# Designing a minibinder for a Streptomyces DUF3168 protein

The target is a DUF3168 domain-containing protein from Streptomyces.

Target sequence: MRPVVRFPDVEALTLAHLRKVIPGFQGGPDVPQDLASRLPFTTVERNGGVTRWPALDQAVLALYVYGADRATAHDRLQEVLAHLHAMPGSAPLVSRTYTIAGAQFTPDPLTDGPRWYASVGVAVRPEKGIG

Starting binder sequence: SEDEILDIIIDEFLENSGNPKAKYSDDFIIVILLKVIKFLKKMKKKKKKGKLSKEDKKRLERIPILLIRINTYLINKKIDKEKILKRLIDQINN

Co-folded model of the target and the binder:
Amino acid sequence: MRPVVRFPDVEALTLAHLRKVIPGFQGGPDVPQDLASRLPFTTVERNGGVTRWPALDQAVLALYVYGADRATAHDRLQEVLAHLHAMPGSAPLVSRTYTIAGAQFTPDPLTDGPRWYASVGVAVRPEKGIG
Amino acid sequence: SEDEILDIIIDEFLENSGNPKAKYSDDFIIVILLKVIKFLKKMKKKKKKGKLSKEDKKRLERIPILLIRINTYLINKKIDKEKILKRLIDQINN
């Protein structure tokens, strides 16, 4: 049987990990319509990266954390970053992580509400293929 | 380049294969082993022509280490090595 490699969905993998390790974690790939009832809320979006097929997929993730106030959004972002950088020791398919852009305050352009941003590279190994 | 891909694979195993949480799919292992075989055939050809570079020699020295790490991984994960070898041989003969 010919070997088939494919790379995992890094957004889904990352969100699943964060839901596992952060109690009460609220997050998704998009901002929900009921954002105010789910604060602090984290979005995880893959907006780049380079696939070194078949060795590694080097994804670039954009992280936004919305909060009721500036400090709450910051604290959740730092917690998210800490858990992302711990993934290589605990997440089976994550090879390594690295900082793309450090934490910065970037108020929501639609609401002017408190929001923090960071960008993290996440390199993942191939998963079992579905040919 | 294929040499760069092999370097990435070697680095990955040297850095991460000792972590009991790390997972390498059977298909990925087969691809790695096929790339090693292709590389060794290329190096045998270059050696006969006297064209082995310093980088070629460094990369060759790392192959036994990679193979030991793959073997250790298969043992630790209780993966059937005969199944892996059979799949590898089937790919070589096709």
């Amino acid at each position: 049987m010919r070997p088939v490699v494919r790379f995992p969905d890094v957004e889904a993998l990352t969100l699943a990990h964060l839901r596992k390790v952060i109690p009460g974690f609220q997050g998704g790939p998009d901002v929900p319509q009921d954002l105010a009832s789910r604060l602090p809320f984290t979005t995880v979006e893959r907006n780049g990266g380079v696939t070194r097929w078949p060795a590694l997929d080097q994804a670039v993730l954009a992280l936004y954390v919305y909060g009721a106030d500036r400090a709450t959004a910051h604290d959740r972002l730092q917690e998210v970053l800490a858990h992302l950088h711990a993934m290589p020791g605990s997440a089976p398919l994550v090879s390594r992580t690295y900082t793309i852009a450090g934490a910065q305050f970037t108020p929501d352009p639609l609401t002017d509400g408190p929001r923090w941003y960071a960008s993290v590279g996440v390199a993942v190994r191939p998963e079992k293929g579905i040919g | 380049s294929e040499d760069e891909i092999l370097d990435i694979i070697i680095d990955e195993f040297l850095e991460n294969s000792g972590n009991p949480k790390a997972k390498y799919s059977d298909d990925f292992i087969i691809v790695i082993l096929l790339k090693v075989i292709k590389f060794l055939k290329k190096m045998k050809k270059k050696k006969k022509k006297g064209k082995l570079s310093k980088e070629d020699k460094k990369r060759l020295e790392r192959i036994p280490i990679l193979l030991i790490r793959i073997n250790t991984y298969l043992i630790n994960k209780k993966i059937d090595k005969e199944k892996i070898l059979k799949r590898l041989i089937d790919q070589i003969n096709n």

All structures here are predictions, and every verdict on binding is computed from them rather than measured.

## Helix 1 and the loop that follows

Binder I8, in helix 1, nestles against target R52, A55 and L56, while R87, in helix 4, just grazes target P3. Is a mutant with I8->Q and R87->K predicted to bind more tightly than the starting design? No, predicted binding is far weaker, and no reliable complex emerges. A polar amide probably suits the greasy patch at A55 and L56 poorly, though the two swaps cannot be judged separately.

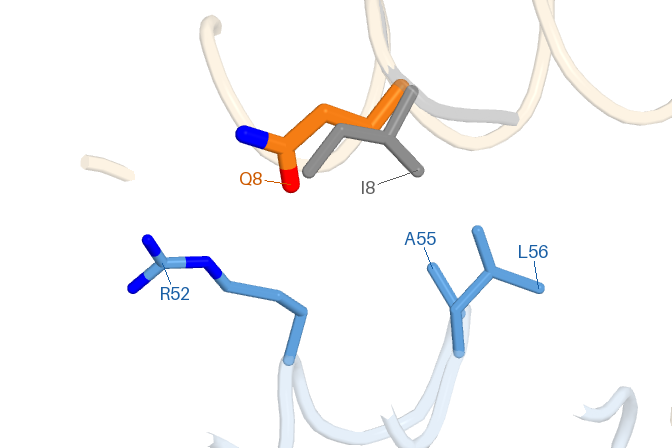
I8->Q, laid onto the earlier pose, near target R52, A55 and L56, with the old side chain gray, the new one orange and target residues blue. Only one of the repeated predictions is pictured each time, with dashes for its possible hydrogen bonds; some don't hold up in repeat predictions, and the text doesn't count them.

Does I8->L alone, at that same patch, make the binder stick better in the model? No, it makes predicted binding much worse, and the binder's placement becomes uncertain. Leucine is as hydrophobic as isoleucine but branches farther from the backbone, so shape seems to matter here as well as greasiness.

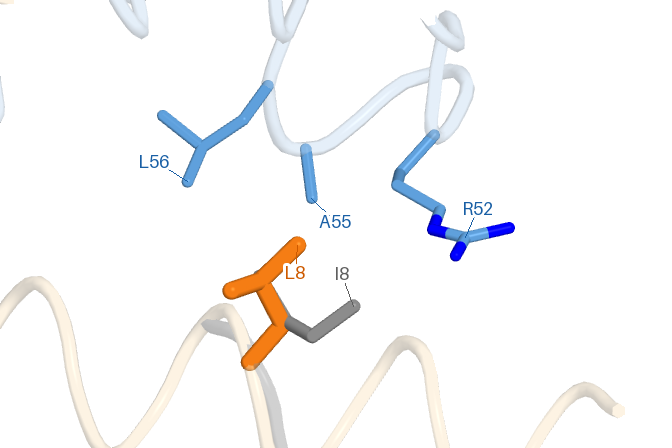
I8->L, laid onto the earlier pose, beside target R52, A55 and L56.

Binder I9 rests on target A55, and N19, in the loop after helix 1, hydrogen-bonds to the backbone of target P88. Would I9->N with N19->H change how the binder is expected to bind? Yes, it is expected to bind far more weakly, with no trustworthy pose. Either a polar group against A55 or a disturbed hydrogen bond could be responsible.

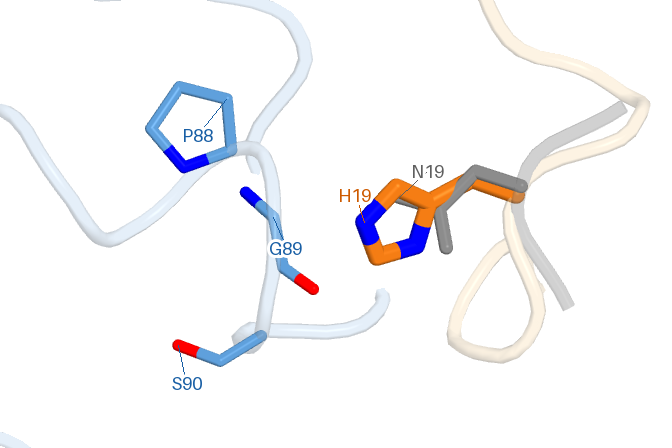
N19->H, laid onto the earlier pose, with target P88, G89 and S90.

## Helix 2, helix 4 and the loop

In helix 2, binder D27 lies against target P3. Is the D27->N mutant predicted to bind more tightly than the best design so far, still the starting one? No, computed binding is far weaker, and the model cannot settle on a complex. The swap keeps the size and removes the charge, an effect that a contact with proline does not explain.

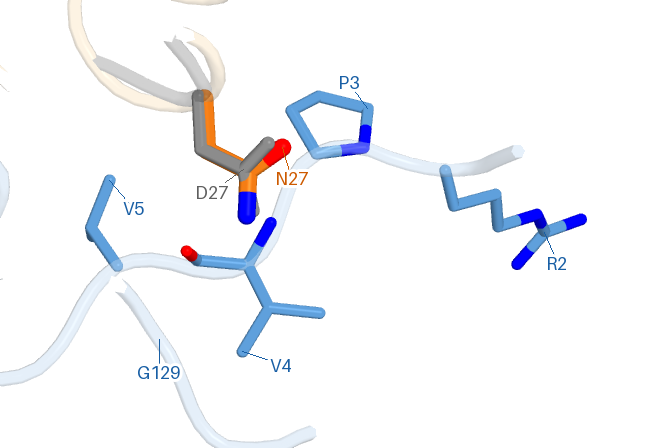
D27->N, laid onto the earlier pose, near target R2, P3, V4, V5 and G129.

Next door, binder F28 presses on target A55 and P126. Does F28->I improve the predicted grip? No, it makes it much worse, leaving the docking in doubt. The short, branched isoleucine probably cannot cover the surface that the flat ring spans.

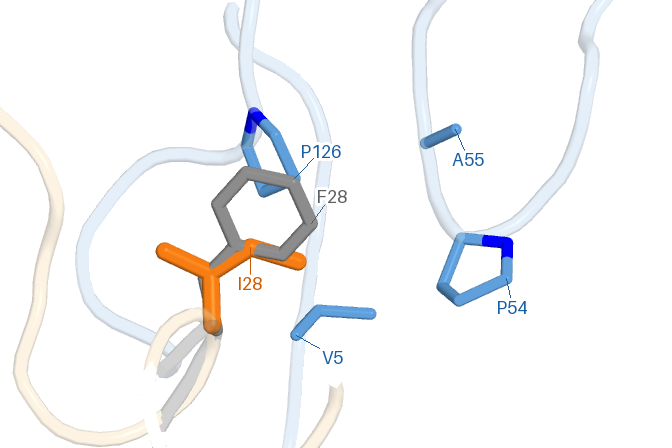
F28->I, laid onto the earlier pose, among target V5, P54, A55 and P126.

Binder Q91, in helix 4, touches target M1, R2 and P3 and hydrogen-bonds to the M1 backbone. Would Q91->Y make any difference to predicted binding? Yes, it becomes stronger. The tyrosine gives up the hydrogen bond but meets all three residues, and its ring plausibly offers them a broader surface. Elsewhere, binder L34 takes up a contact with target P3 as D27 loses its own, and binder E12 gains contacts with target L56 and S95. This mutant becomes the best design so far, and Y91 is carried forward.

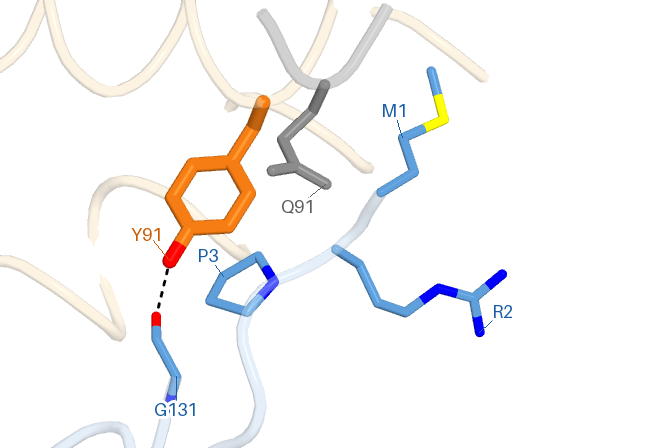
Q91->Y alongside target M1, R2, P3 and G131.

Binder S25, in the loop just before helix 2, touches target K128. Is the S25->P mutant predicted to bind more tightly than the best design so far? No, its modelled binding is far weaker, with no dependable arrangement of the two chains. Proline restricts the backbone and lacks an amide hydrogen, so it may distort the turn into the helix.

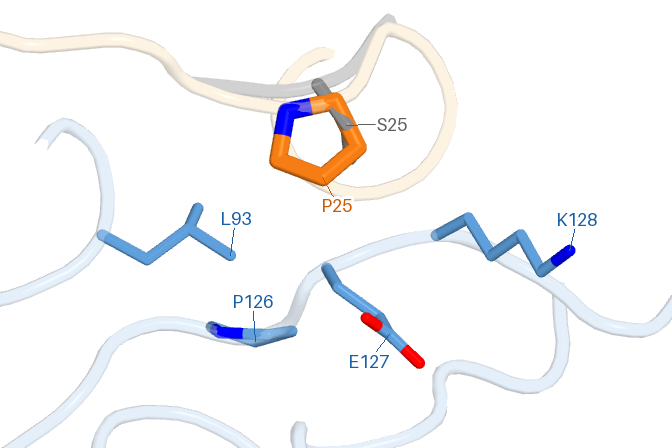
S25->P, laid onto the earlier pose, near target L93, P126, E127 and K128.

Binder K21, in the loop, leans on target S90, and K35, in helix 2, on target P54. Do K21->N and K35->Y together make the binder stick better in the model? Yes, they improve predicted binding. N21 keeps the S90 contact and adds a hydrogen bond to the target's G89 backbone, while Y35 sits against P54, a common pairing of aromatic ring and proline. Either or both may account for the gain, and both join Y91 in the best design so far.

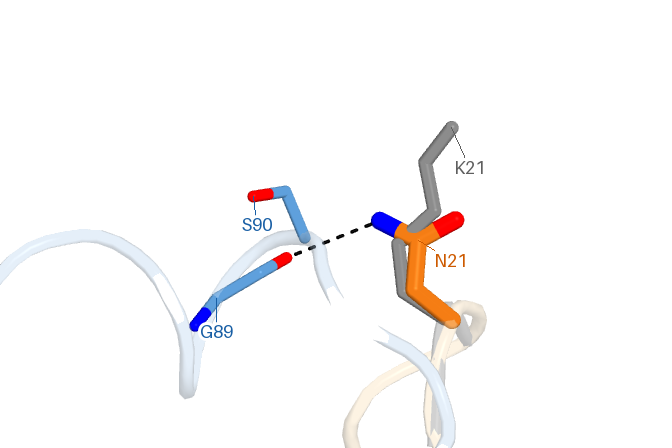
K21->N next to target G89 and S90.

Binder V31, in helix 2, bridges target P3 and P54. Would V31->A alter the expected binding? Yes, it is expected to be much weaker. Alanine still reaches P3 but misses P54, and binder E12 loses some contact with target S95. Valine's two methyl groups appear to be needed to fill the space between the prolines.

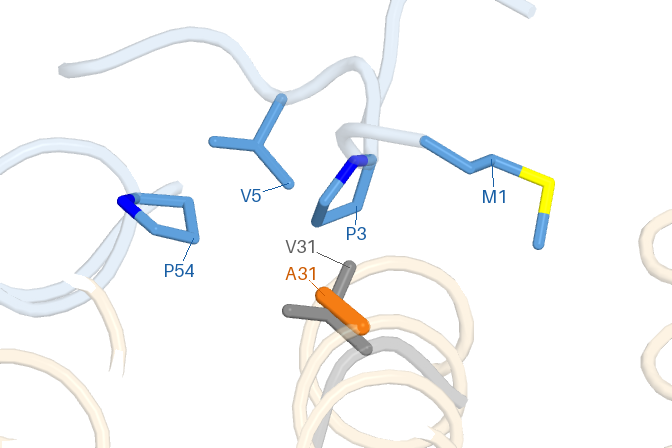
V31->A with target M1, P3, V5 and P54.

## Around the target's R125

Binder Y24, in the loop, lies against target R125. Is the Y24->E mutant predicted to bind more tightly than the best design so far? No, predicted binding is far weaker, and no convincing pose is found. Glutamate might seem a natural partner for arginine, but opposite charge apparently cannot replace a ring resting against that side chain.

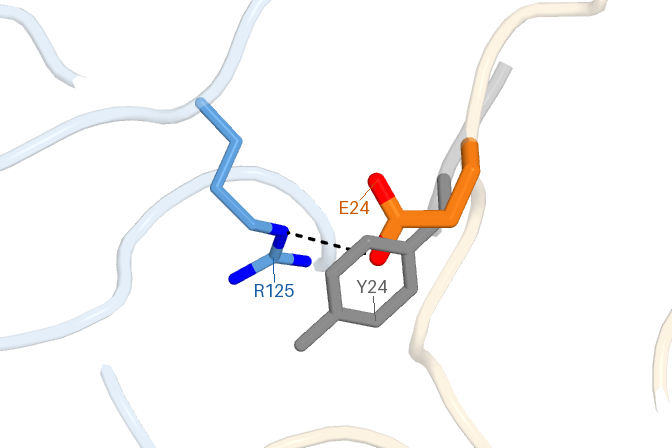
Y24->E beside target R125.

Binder E12, in helix 1, forms a salt bridge with target R125, hydrogen-bonds to S95 and touches L56. Does E12->L give a better hold in the prediction? No, it gives a much worse one, and the complex is no longer predicted with confidence. Leucine can make neither polar bond, which likely outweighs anything it offers L56.

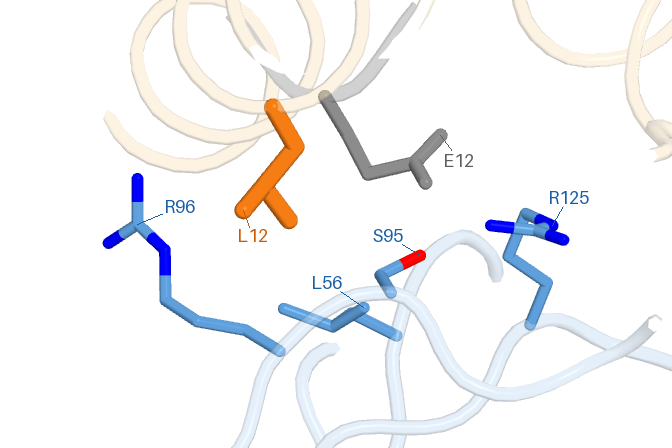
E12->L among target L56, S95, R96 and R125.

Back at the binder tyrosine that lies against target R125, would Y24->T change predicted binding? Yes, it becomes far weaker. Threonine does hydrogen-bond to R125, and binder K23 and S25 pick up contacts with target L93 and E127, respectively. But binder E12 loses packing against target S95 and R125, and binder N16 loses its hydrogen bond to S95. The large ring may help hold this whole cluster in place.

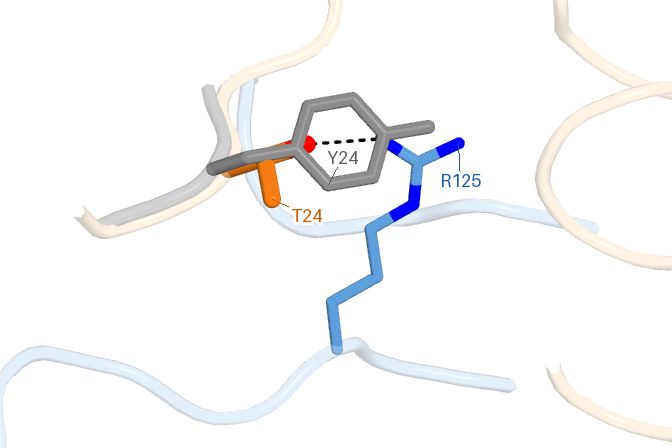
Y24->T next to target R125.

With a longer, neutral side chain facing target R125 in place of the ring, is the Y24->Q mutant predicted to bind more tightly? No, computed binding is again far weaker, and the pose is unreliable. Acid, hydroxyl and amide all fall short here, which points to the tyrosine's bulk and aromatic face as what counts.

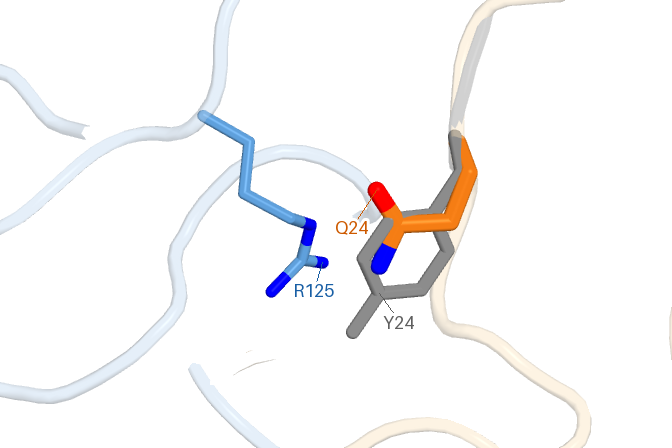
Y24->Q facing target R125.

Does E12->T, replacing the binder glutamate that links target S95 and R125, make the binder stick better in the model? No, it makes predicted binding much worse. The binder adopts a different pose, in which T12 touches target G48 and G49 and hydrogen-bonds to the G49 backbone. Like leucine, threonine has no charge, suggesting that the salt bridge helps fix the binder at its original site.

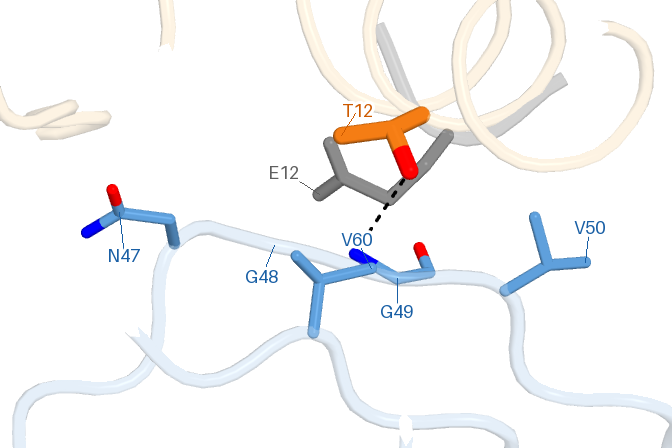
E12->T, with the old binder laid onto the new pose, near target N47, G48, G49, V50 and V60.

## Along helices 1 and 2 and the loop between them

Binder I5, early in helix 1, rests against target R52, and L34, in helix 2, only brushes target M1, R2 and P3. Would I5->W with L34->Q shift the expected binding? Yes, it is expected to be far weaker, and the model gives no firm placement. Tryptophan may be too bulky, or glutamine may loosen the binder's own hydrophobic packing; this pair cannot tell us which.

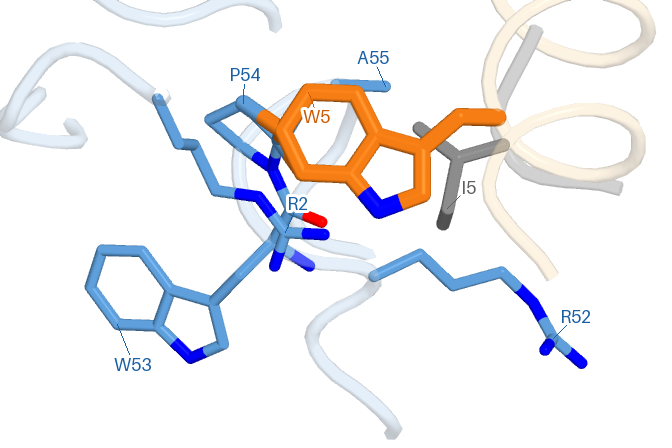
I5->W near target R2, R52, W53, P54 and A55.

Is a mutant with only I5->E, at that same contact with target R52, predicted to bind more tightly than the best design so far? No, predicted binding is weaker. The glutamate forms no salt bridge with R52 and merely skims target W53, P54 and A55, while binder D27 loses a contact with target G129. Isoleucine probably serves as a compact nonpolar partner for the arginine's stem.

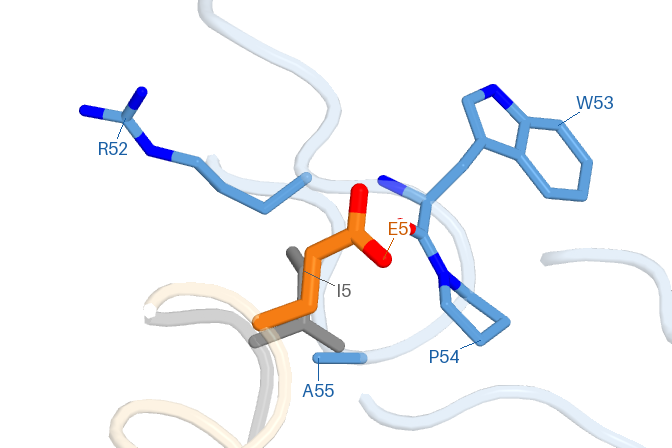
I5->E with target R52, W53, P54 and A55.

Binder N21 hydrogen-bonds to the target's G89 backbone and touches S90. Does N21->D improve the modelled hold? No, it makes it worse. Aspartate is left in only faint contact with target G89, S90 and P92, and a new hydrogen bond from binder Y91 to the target's G131 backbone does not make up for it. The likely reason is that asparagine can donate a hydrogen bond to a backbone carbonyl, whereas charged aspartate cannot.

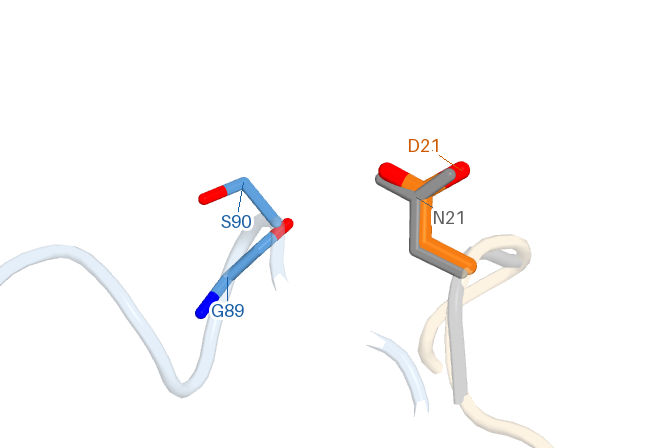
N21->D beside target G89 and S90.

Binder E12 still touches target L56, hydrogen-bonds to S95 and pairs with R125. Would E12->D make the predicted binding any different? Yes, it becomes stronger. Aspartate drops the L56 contact but keeps both the hydrogen bond and the salt bridge. Binder N16 gains a hydrogen bond to the target's S95 backbone, and binder Y24 gains one to R125. The shorter acid seems to let its neighbors settle closer while retaining the charge that leucine and threonine lack. D12 is carried into the best design so far.

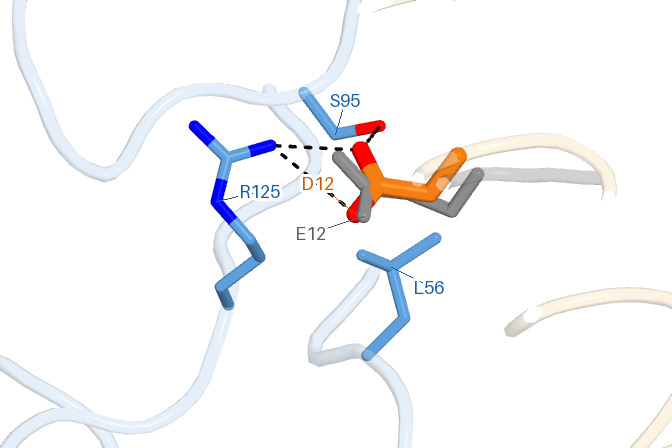
E12->D with target L56, S95 and R125.

Binder F28 now touches target A55, R125 and P126. Is the F28->L mutant predicted to bind more tightly than the best design so far? No, computed binding is weaker. Leucine keeps R125 and P126 but no longer reaches A55. Binder N16 also loses packing against target S95, though binder L34 gains a contact with target P3. As with isoleucine, a smaller aliphatic side chain seems unable to span the site.

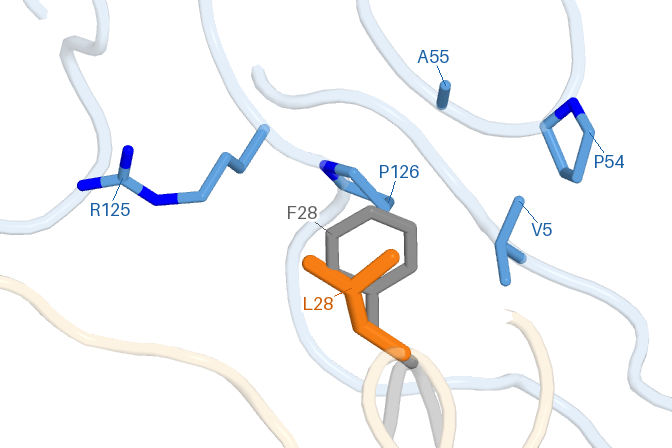
F28->L among target V5, P54, A55, R125 and P126.

## What this target wants

The best design overall carries E12->D, K21->N, K35->Y and Q91->Y. It is predicted to bind far better than the starting design, and its interface is modelled with confidence.

Final binder sequence: SEDEILDIIIDDFLENSGNPNAKYSDDFIIVILLYVIKFLKKMKKKKKKGKLSKEDKKRLERIPILLIRINTYLINKKIDKEKILKRLIDYINN

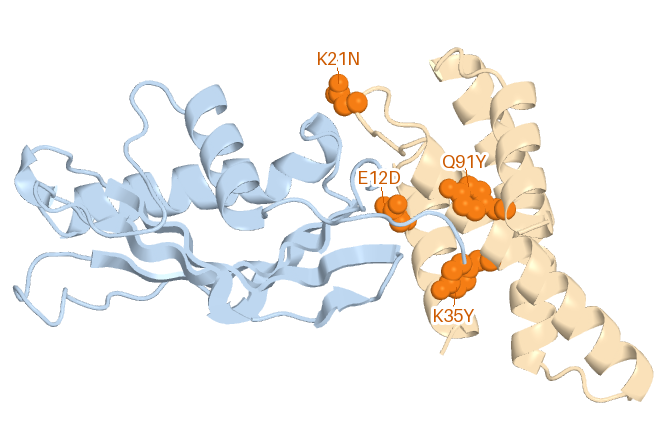
The whole final complex, with the target pale blue, the binder pale orange and the side chains that differ from the start as orange spheres.

The predictions favor a polar cluster around target S95 and R125. It needs an acid at binder position 12, preferably aspartate, with the ring of binder Y24 against R125 and binder N16 hydrogen-bonding to S95. In the binder's loop, neutral asparagines at 19 and 21 bond to the target backbone at P88 and G89.

They also favor closely fitted nonpolar side chains: binder I5, I8 and I9 over target R52, A55 and L56, binder F28 spanning target A55 and P126, and binder V31 between target P3 and P54. Tyrosine at binder 91 suits the target's N-terminus. Tyrosine at 35 fits against target P54, though its own contribution is untested.

The predictions argue against removing the charge at binder 12 or 27, losing the ring at 24 or 28, shrinking 31, and placing proline at 25. Acids at 5, 21 and 24 are disfavored too, even where a target arginine is close by. At position 8, even leucine is best avoided, since this target appears to want the exact shape as well as the matching chemistry.